# Shaping a nanobody against a Bacteroidota AP2/ERF domain protein

The target is an AP2/ERF domain-containing protein from Bacteroidota, possibly a single domain of it. The binding site spans a helix, strands and neighbouring loops, and the binder is a nanobody.

Target sequence: MEKKGRPATKPPTLKEGFYLEVRSKGSSTGVKIRRDTKAEMEFAVRQYEKSKTVTYLGEVKAGRWVDGKNAGKKT

Starting nanobody: QVQLVESGGGLVQPGGSLRLSCAASRSISIFYKIGWYRQAPGKERESVASHIVGRSPNYADSVKGRFTISRDNAKNTVYLQMNSLKPEDTAVYYCTTKGFFESEPSWGQGTQVTVSS

Computed backbone of the complex, before any changes:
């Protein structure tokens, strides 16, 4: 078995799903949280918003943001 | 499901300023759109200012340059700064928000603004 010696490296694209940024109050940085479904994301929003600052980034489909803060952008 | 309470309205002389506040019962950082509408007696309710997250604010032509929509996420509050007020700005002002996961917008009960000598 041989290996091709020139693999192409693409920038990573985000996995399809729903994304939320979760940030501690006063922090300039946060963590991205992903969920498979809209219902799971809505639940996550309600849990995190109790103690954190949350921002709904959007749903990623086919390498694009289809809604949310990032709507219309490529990932 | 989101409760919105407006405040800051009142009587002001022409040329004066007011800042309206809209306190929300949930984090405002989950709102897709925030906005202000107004309704004067005998007129249809009209959009005054709106802000879709990730976009520039949008204003009615009649208020451009005089009104500014803003928000303070730490206080869960949306603002409308109203400068150079005119008698034709007299109306009830309503705060509105629409979350990413809600099918219908939420509305406050309104605050009266009266511009009169």
């Amino acid at each position: 078995m041989e290996k091709k010696g020139r693999p192409a490296t693409k920038p990573p694209t985000l996995k399809e799903g729903f994304y939320l940024e979760v940030r501690s109050k006063g922090s300039s940085t946060g963590v991205k949280i992903r969920r498979d479904t809209k219902a799971e994301m809505e639940f996550a929003v309600r849990q995190y918003e109790k103690s954190k600052t949350v921002t709904y980034l959007g749903e990623v489909k086919a390498g694009r943001w289809v809604d949310g803060k990032n709507a219309g952008k490529k990932t | 499901q989101v409760q919105l309470v407006e405040s800051g309205g009142g009587l002001v002389q022409p040329g004066g300023s007011l800042r309206l506040s809209c306190a929300a019962s949930r984090s405002i950082s989950i709102f897709y759109k925030i906005g202000w509408y107004r309704q004067a007696p005998g007129k249809e309710r009209e959009s005054v200012a709106s802000h879709i997250v990730g976009r520039s604010p949008n204003y009615a032509d009649s208020v451009k340059g005089r009104f500014t929509i803003s928000r303070d996420n730490a206080k869960n509050t949306v603002y409308l700064q109203m400068n150079s007020l005119k008698p034709e700005d007299t109306a009830v002002y309503y705060c509105t928000t629409k979350g990413f996961f809600e099918s219908e917008p939420s509305w406050g009960q309104g605050t009266q603004v009266t511009v009169s000598s």

All structures and outcomes here are model predictions, and experiments might show something different. Residues are numbered sequentially along each chain, without an antibody numbering scheme. Changes always refer to the binder. Each mutant is made from the best design so far, and its changes are kept only if it outperforms that design.

## Mutant 1

What happens with S29G and I30V in CDR1, plus F101M in CDR3?

The modelled interface deteriorates. In the starting nanobody, S29 hydrogen-bonds to the backbone of target V54, I30 touches target V45, and F101 lies against target K38, M41, E42, V45 and Y56. The mutant loses a hydroxyl, a methyl group and an aromatic ring together. It has no reliable pose, so the losses cannot be weighed separately.

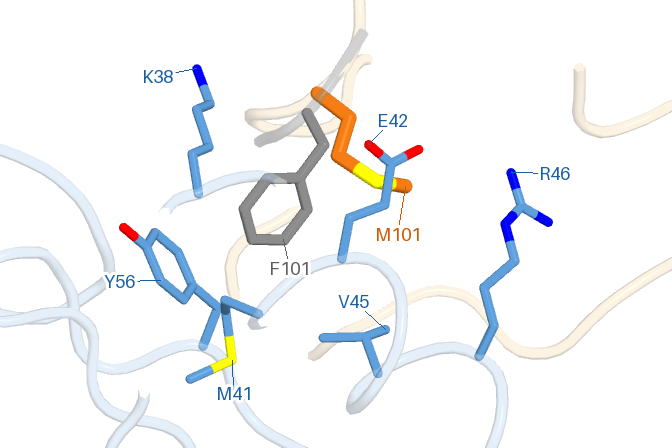
F101M is overlaid on the earlier pose near target M41, V45 and Y56, with the old side chain gray, the new one orange and target residues blue. The close-ups each come from a single predicted structure, whose polar contacts are dashed; the discussion ignores those that don't recur across predictions.

## Mutant 2

How does S29Q fare alongside F100E?

This mutant is predicted to bind worse, and its position is uncertain. Glutamine may be too long to reproduce serine's hydrogen bond to the target's V54 backbone. Glutamate puts a charge where the F100 ring rests on target Y56 and G68, which could be costly if it is shielded from water.

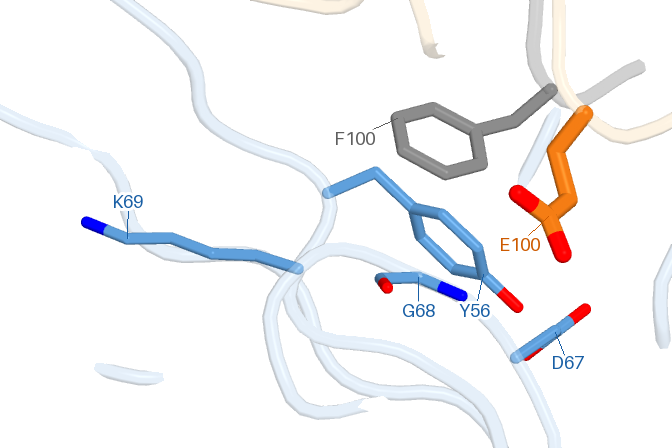
F100E is overlaid on the earlier pose beside target Y56 and G68.

## Mutant 3

What follows from R26S and S29N, both in CDR1?

The modelled interaction gets weaker, with no clear binding arrangement. R26 forms a salt bridge with target E49, though it also sits near the like-charged target R46. Serine removes both the attraction and the repulsion. Asparagine at 29 can donate hydrogen bonds, but may not meet the target's V54 backbone as serine does.

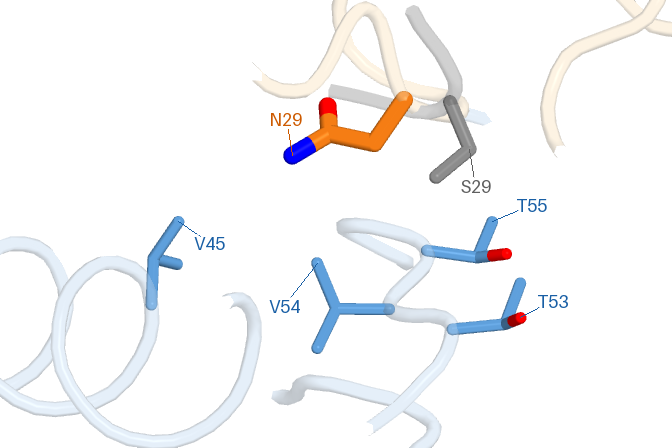
S29N is overlaid on the earlier pose near target T53, V54 and T55.

## Mutant 4

What is the effect of R55T in CDR2 with F100L in CDR3?

Predicted binding is worse, and no dependable pose emerges. R55 only grazes target A71, whereas F100 rests on target Y56 and G68. Leucine keeps the hydrophobic character without the flat ring, but the contacts do not reveal which change is responsible.

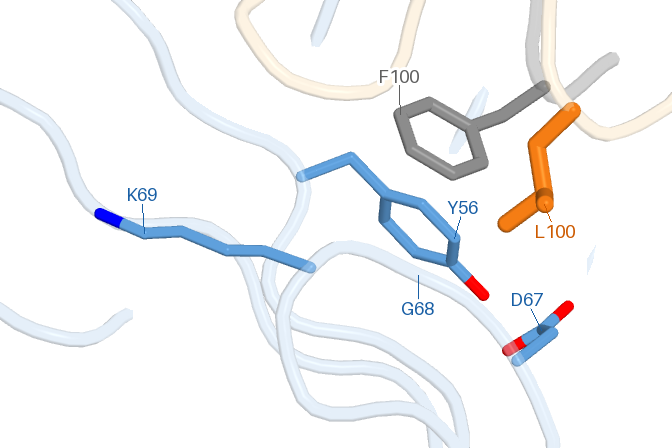
F100L is overlaid on the earlier pose beside target Y56 and G68.

## Mutant 5

How does the nanobody respond to Y32I in CDR1 and G99R in CDR3?

The modelled interface improves greatly, and both changes are carried forward. Neither original residue has a steady target contact. Now I32 packs against target Y56 and D67, while R99 lies near target R46, a pairing of like charges that is unlikely to help by itself.

The pose also shifts. S29 trades its hydrogen bond to target V54 for a backbone-to-backbone bond with Y56 and contact with T55, and I30 reaches target V54. F100 leaves target G68, and F101 leaves target M41. A closer fit of CDR1 along the target strand plausibly explains the gain.

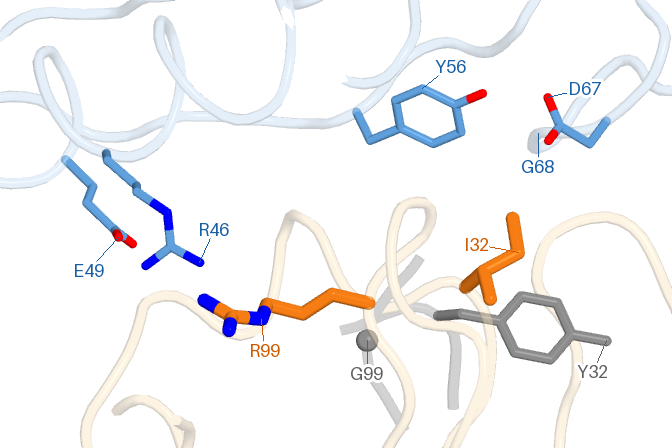
Y32I and G99R are shown with target R46, E49, Y56 and D67.

## Mutant 6

What do G54Y in CDR2 and F101K in CDR3 do?

The modelled interaction gets much weaker, leaving the pose unresolved. Binder G54 just brushes target G68 and K69, where a tyrosine may lack room. F101 packs on target K38, E42 and V45. Lysine could in principle pair with E42, but it gives up the ring and brings a positive charge toward K38.

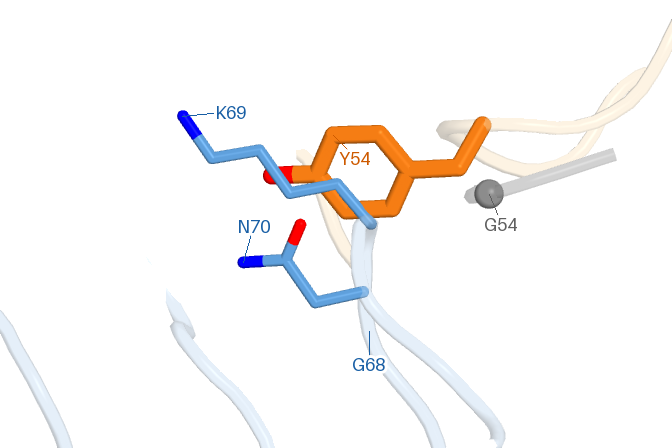
G54Y is overlaid on the earlier pose near target G68, K69 and N70.

## Mutant 7

What comes of combining I30L, I32S and V53T?

The mutant is predicted to bind far worse and has no trustworthy pose. All three original side chains touch the target: I30 at V54 and Y56, I32 at Y56 and D67, and V53 at G68 and K69. Leucine branches differently from isoleucine, while serine and threonine offer less nonpolar surface, so packing may suffer in several places.

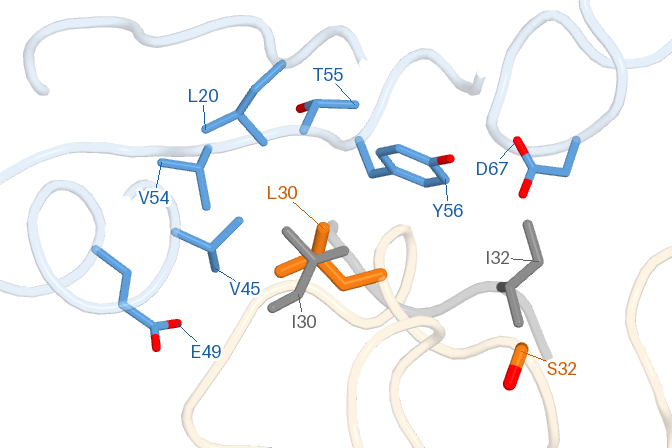
I30L and I32S are shown with target V54, Y56 and D67.

## Mutant 8

How do R26H, S29I and R99H work out together?

The modelled interface deteriorates sharply, and the nanobody cannot be placed reliably. R26 makes only slight contact with target E49, and R99 sits near target R46. S29 lies against target T55, with its backbone bonded to that of target Y56. Bulky isoleucine might crowd this close approach, although the two histidines could also contribute.

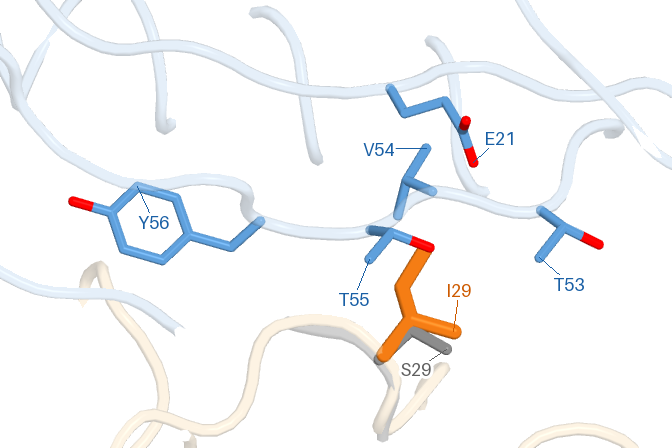
S29I is overlaid on the earlier pose near target V54, T55 and Y56.

## Mutant 9

What happens when I30S is paired with I32F?

Binding is predicted to be worse. S30 replaces isoleucine's packing on target V54 and Y56 with a backbone hydrogen bond to V54. F32 only skims target D67 and G68, losing the contact with Y56. S29 swaps its bond to target Y56 for one to V54, F100 moves from target V45 to F18, and R99 gains a salt bridge with target E49. The new polar contacts apparently do not make up for the lost packing.

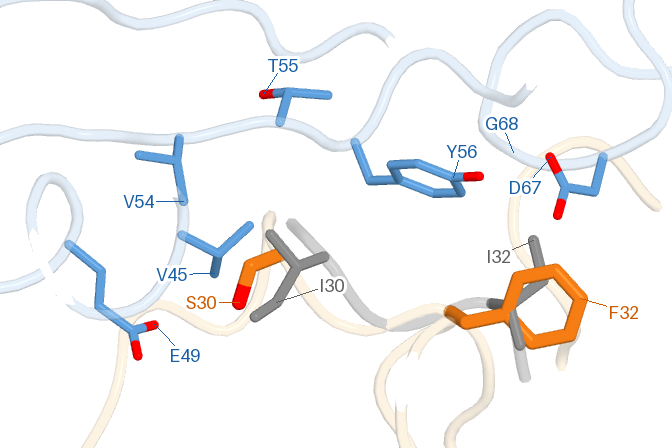
I30S and I32F are shown with target V54, Y56, D67 and G68.

## Mutant 10

What results from S27G in CDR1 and F100D in CDR3?

The modelled interaction becomes far weaker, with no settled pose. Glycine removes the hydroxyl of S27, which hydrogen-bonds to the target's V54 backbone. Aspartate replaces a ring lying against target K38, M41, V45 and Y56. This largely nonpolar patch probably suits a short, charged side chain poorly, even with K38 nearby.

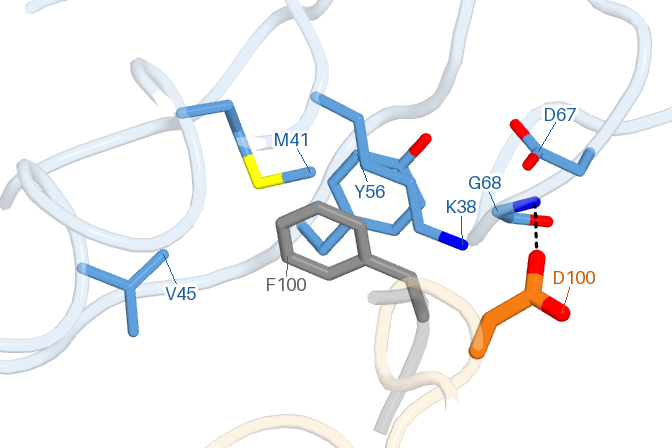
F100D is shown with target K38, M41, V45 and Y56.

## Mutant 11

How does the combination of R26N and F101Y fare?

Predicted binding is about the same, so neither change is kept. N26 grazes target E49 just as arginine does. Y101 keeps contact with target K38 and E42 but loses V45, while R99 gains a salt bridge with target E49. Position 101 seems to tolerate a similar aromatic ring.

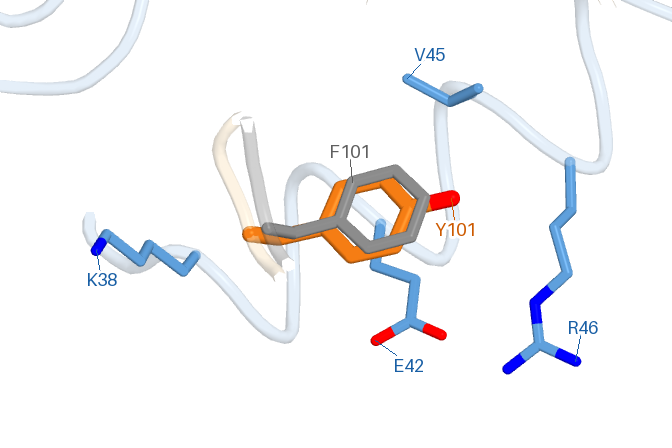
F101Y is shown with target K38, E42 and V45.

## Mutant 12

What is the effect of the neighbouring changes I30L and F31L?

The modelled interface deteriorates severely, and its arrangement becomes uncertain. I30 packs on target V54 and Y56, and leucine, which branches farther from the backbone, may fit there less well. F31 has no steady target contact, so any cost of replacing it may come through the shape of CDR1.

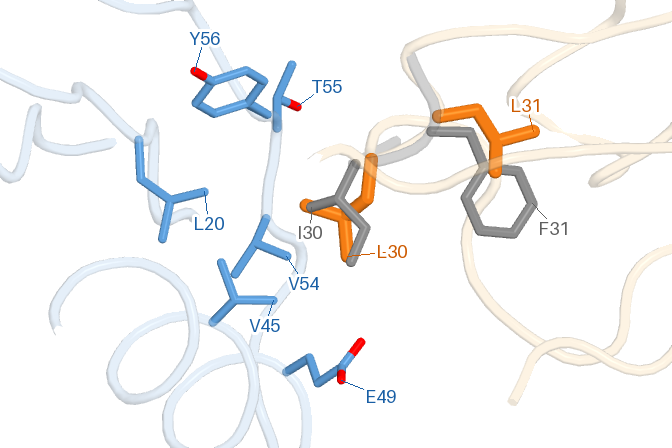
I30L and F31L are shown with target V45, V54 and Y56.

## Mutant 13

What follows from I30T in CDR1 and K98Q in CDR3?

This mutant is predicted to bind better and becomes the best design so far. Threonine branches next to the backbone, as isoleucine does, and keeps contact with target V54 while giving up Y56. Neither K98 nor Q98 touches the target steadily, but R99 gains a salt bridge with target E49. Removing a positive charge may help against this lysine-rich target. The bridge alone is an insufficient explanation, since mutants 9 and 11 also have it.

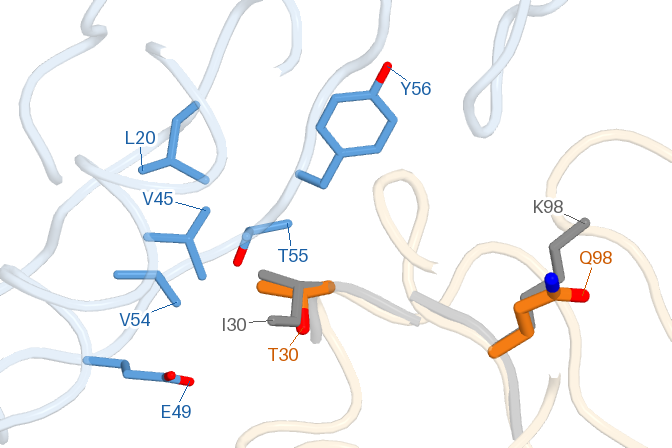
I30T and K98Q are shown with target E49, V54 and Y56.

## Mutant 14

What do S27M, V53E and F100V, one in each CDR, do together?

The modelled interaction gets stronger, and all three are carried forward. Where S27 only brushes target E49 and V54, the longer M27 packs against both and against T53. E53 keeps valine's contacts with target G68 and K69, and its charge may suit that lysine, although no salt bridge appears. V100 retains target K38 and Y56, gives up M41 and V45, and reaches F18. S29 regains its hydrogen bond to the target's V54 backbone, while R99 loses both its bridge to target E49 and its proximity to R46.

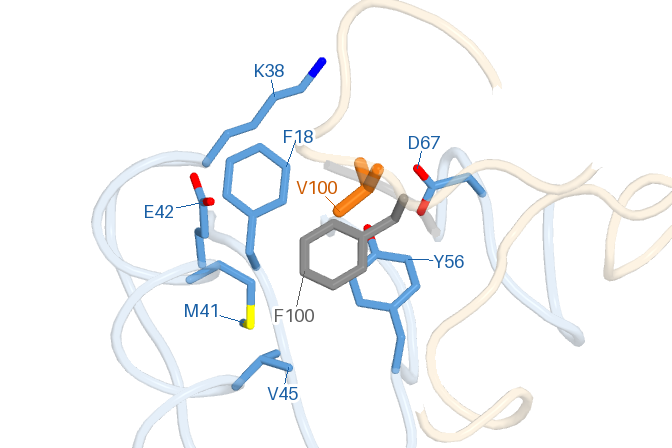
F100V is shown with target F18, K38, M41, V45 and Y56.

## Mutant 15

What happens if M27S and V100F restore two earlier residues?

The modelled interface deteriorates. S27 hydrogen-bonds to the target's V54 backbone but loses methionine's packing on E49, T53 and V54. F100 regains target M41 and V45 and leaves F18. F101 reaches target R46, and R99 returns to target E49 and R46. The lost methionine packing is a plausible cause, though this pair of changes cannot establish it.

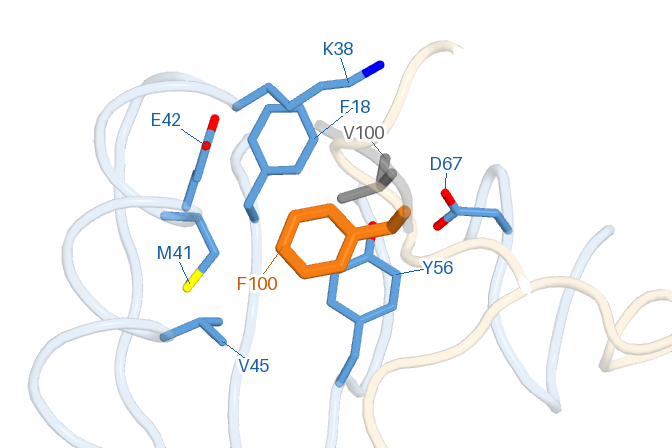
V100F is shown with target F18, K38, M41, V45 and Y56.

## Mutant 16

How does F31S fare with E53V?

The mutant is predicted to bind worse. Position 31 has no steady target contact with either residue, and V53 touches target G68 and K69 just as glutamate does. T30 gains target V45, R99 bridges to target E49, and V100 loses target F18. These contacts leave the decline largely unexplained. Lost charge attraction or an altered CDR1 shape could each contribute.

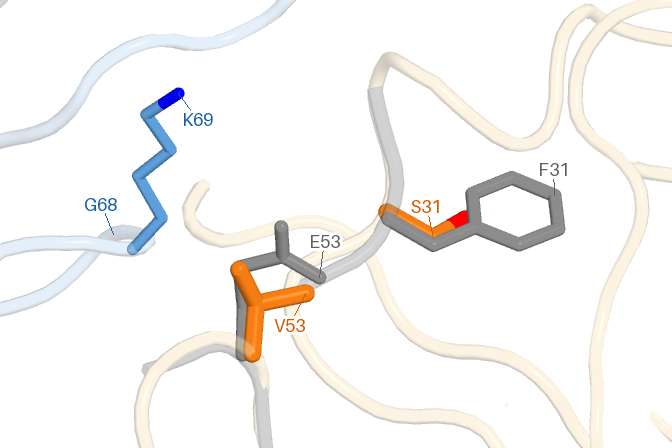
E53V and F31S are shown with target G68 and K69.

## Mutant 17

What results from I28V alongside V100F?

The modelled interaction is essentially unchanged, and the changes are not kept. Position 28 has no steady target contact before or after. F100 keeps valine's contacts with target F18, K38 and Y56 and adds M41 and V45, while R99 and F101 shift as in mutant 15. Either hydrophobic residue seems acceptable at 100, which points to the loss of M27 as the likelier problem in mutant 15.

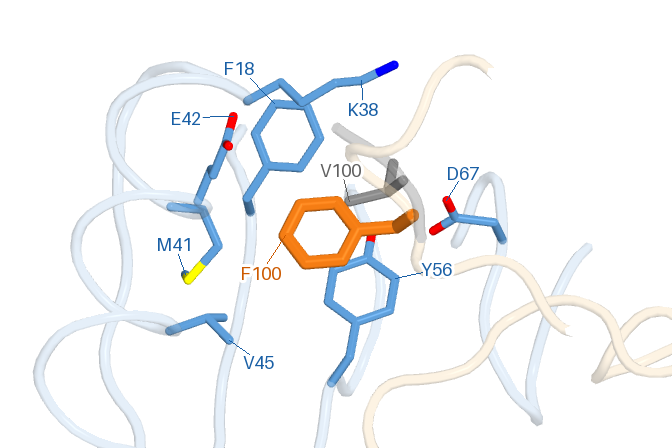
V100F is shown with target F18, K38, M41, V45 and Y56.

## Mutant 18

What is the effect of T30L together with R99E?

Predicted binding is far worse. L30 keeps target V54 and adds V45. R99 only grazes target V45, whereas E99 forms a salt bridge with target R46. R26 also reaches target R46, and V100 loses target F18. These mostly attractive contacts do not explain the drop. Every mutant with leucine at 30 fares badly, which casts suspicion on it, though it is never tested alone.

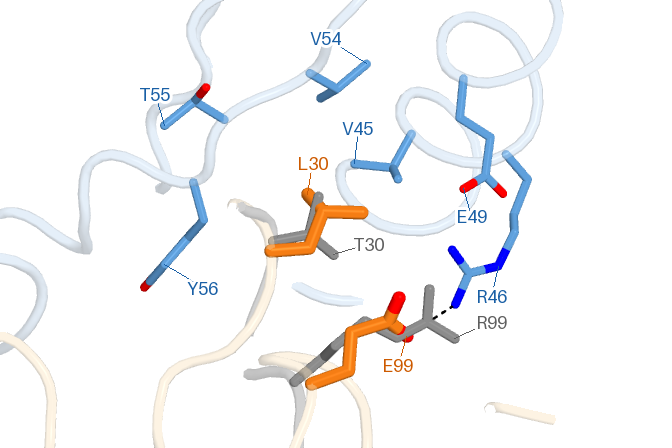
T30L and R99E are shown with target V45, R46, E49 and V54.

## The resulting design

Mutant 14 is the best overall. It carries S27M, I30T, Y32I, V53E, K98Q, G99R and F100V, has a confidently modelled interface, and is predicted to bind far better than the starting nanobody.

Final sequence: QVQLVESGGGLVQPGGSLRLSCAASRMISTFIKIGWYRQAPGKERESVASHIEGRSPNYADSVKGRFTISRDNAKNTVYLQMNSLKPEDTAVYYCTTQRVFESEPSWGQGTQVTVSS

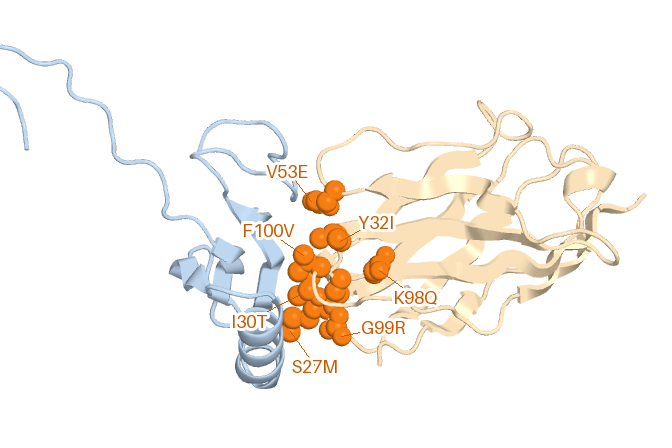
The whole final complex is shown with the target pale blue, the binder pale orange and the side chains that differ from the start as orange spheres.

## What this target wants from a binder

The predictions favor a CDR1 that lies closely along the target's T53–Y56 strand. That means a long, nonpolar methionine at 27, a small serine at 29 with hydrogen bonds to the target backbone, a compact threonine at 30, and isoleucine at 32 against target Y56. R26 adds a salt bridge with target E49, though it appears less critical.

In CDR3, they favor valine or phenylalanine at 100, facing target F18, K38 and Y56, and an aromatic ring at 101 against the target helix from K38 to V45. In CDR2, glutamate at 53 sits well beside target G68 and K69. Q98 and R99 belong to the favored combination, but their roles are unclear.

The predictions disfavor charged residues at 100 or 101, leucine at 30, and replacing S29 or F31. These preferences are inferred from changes made in groups. An extra salt bridge or contact is not enough to signal better predicted binding, especially when packing is lost elsewhere.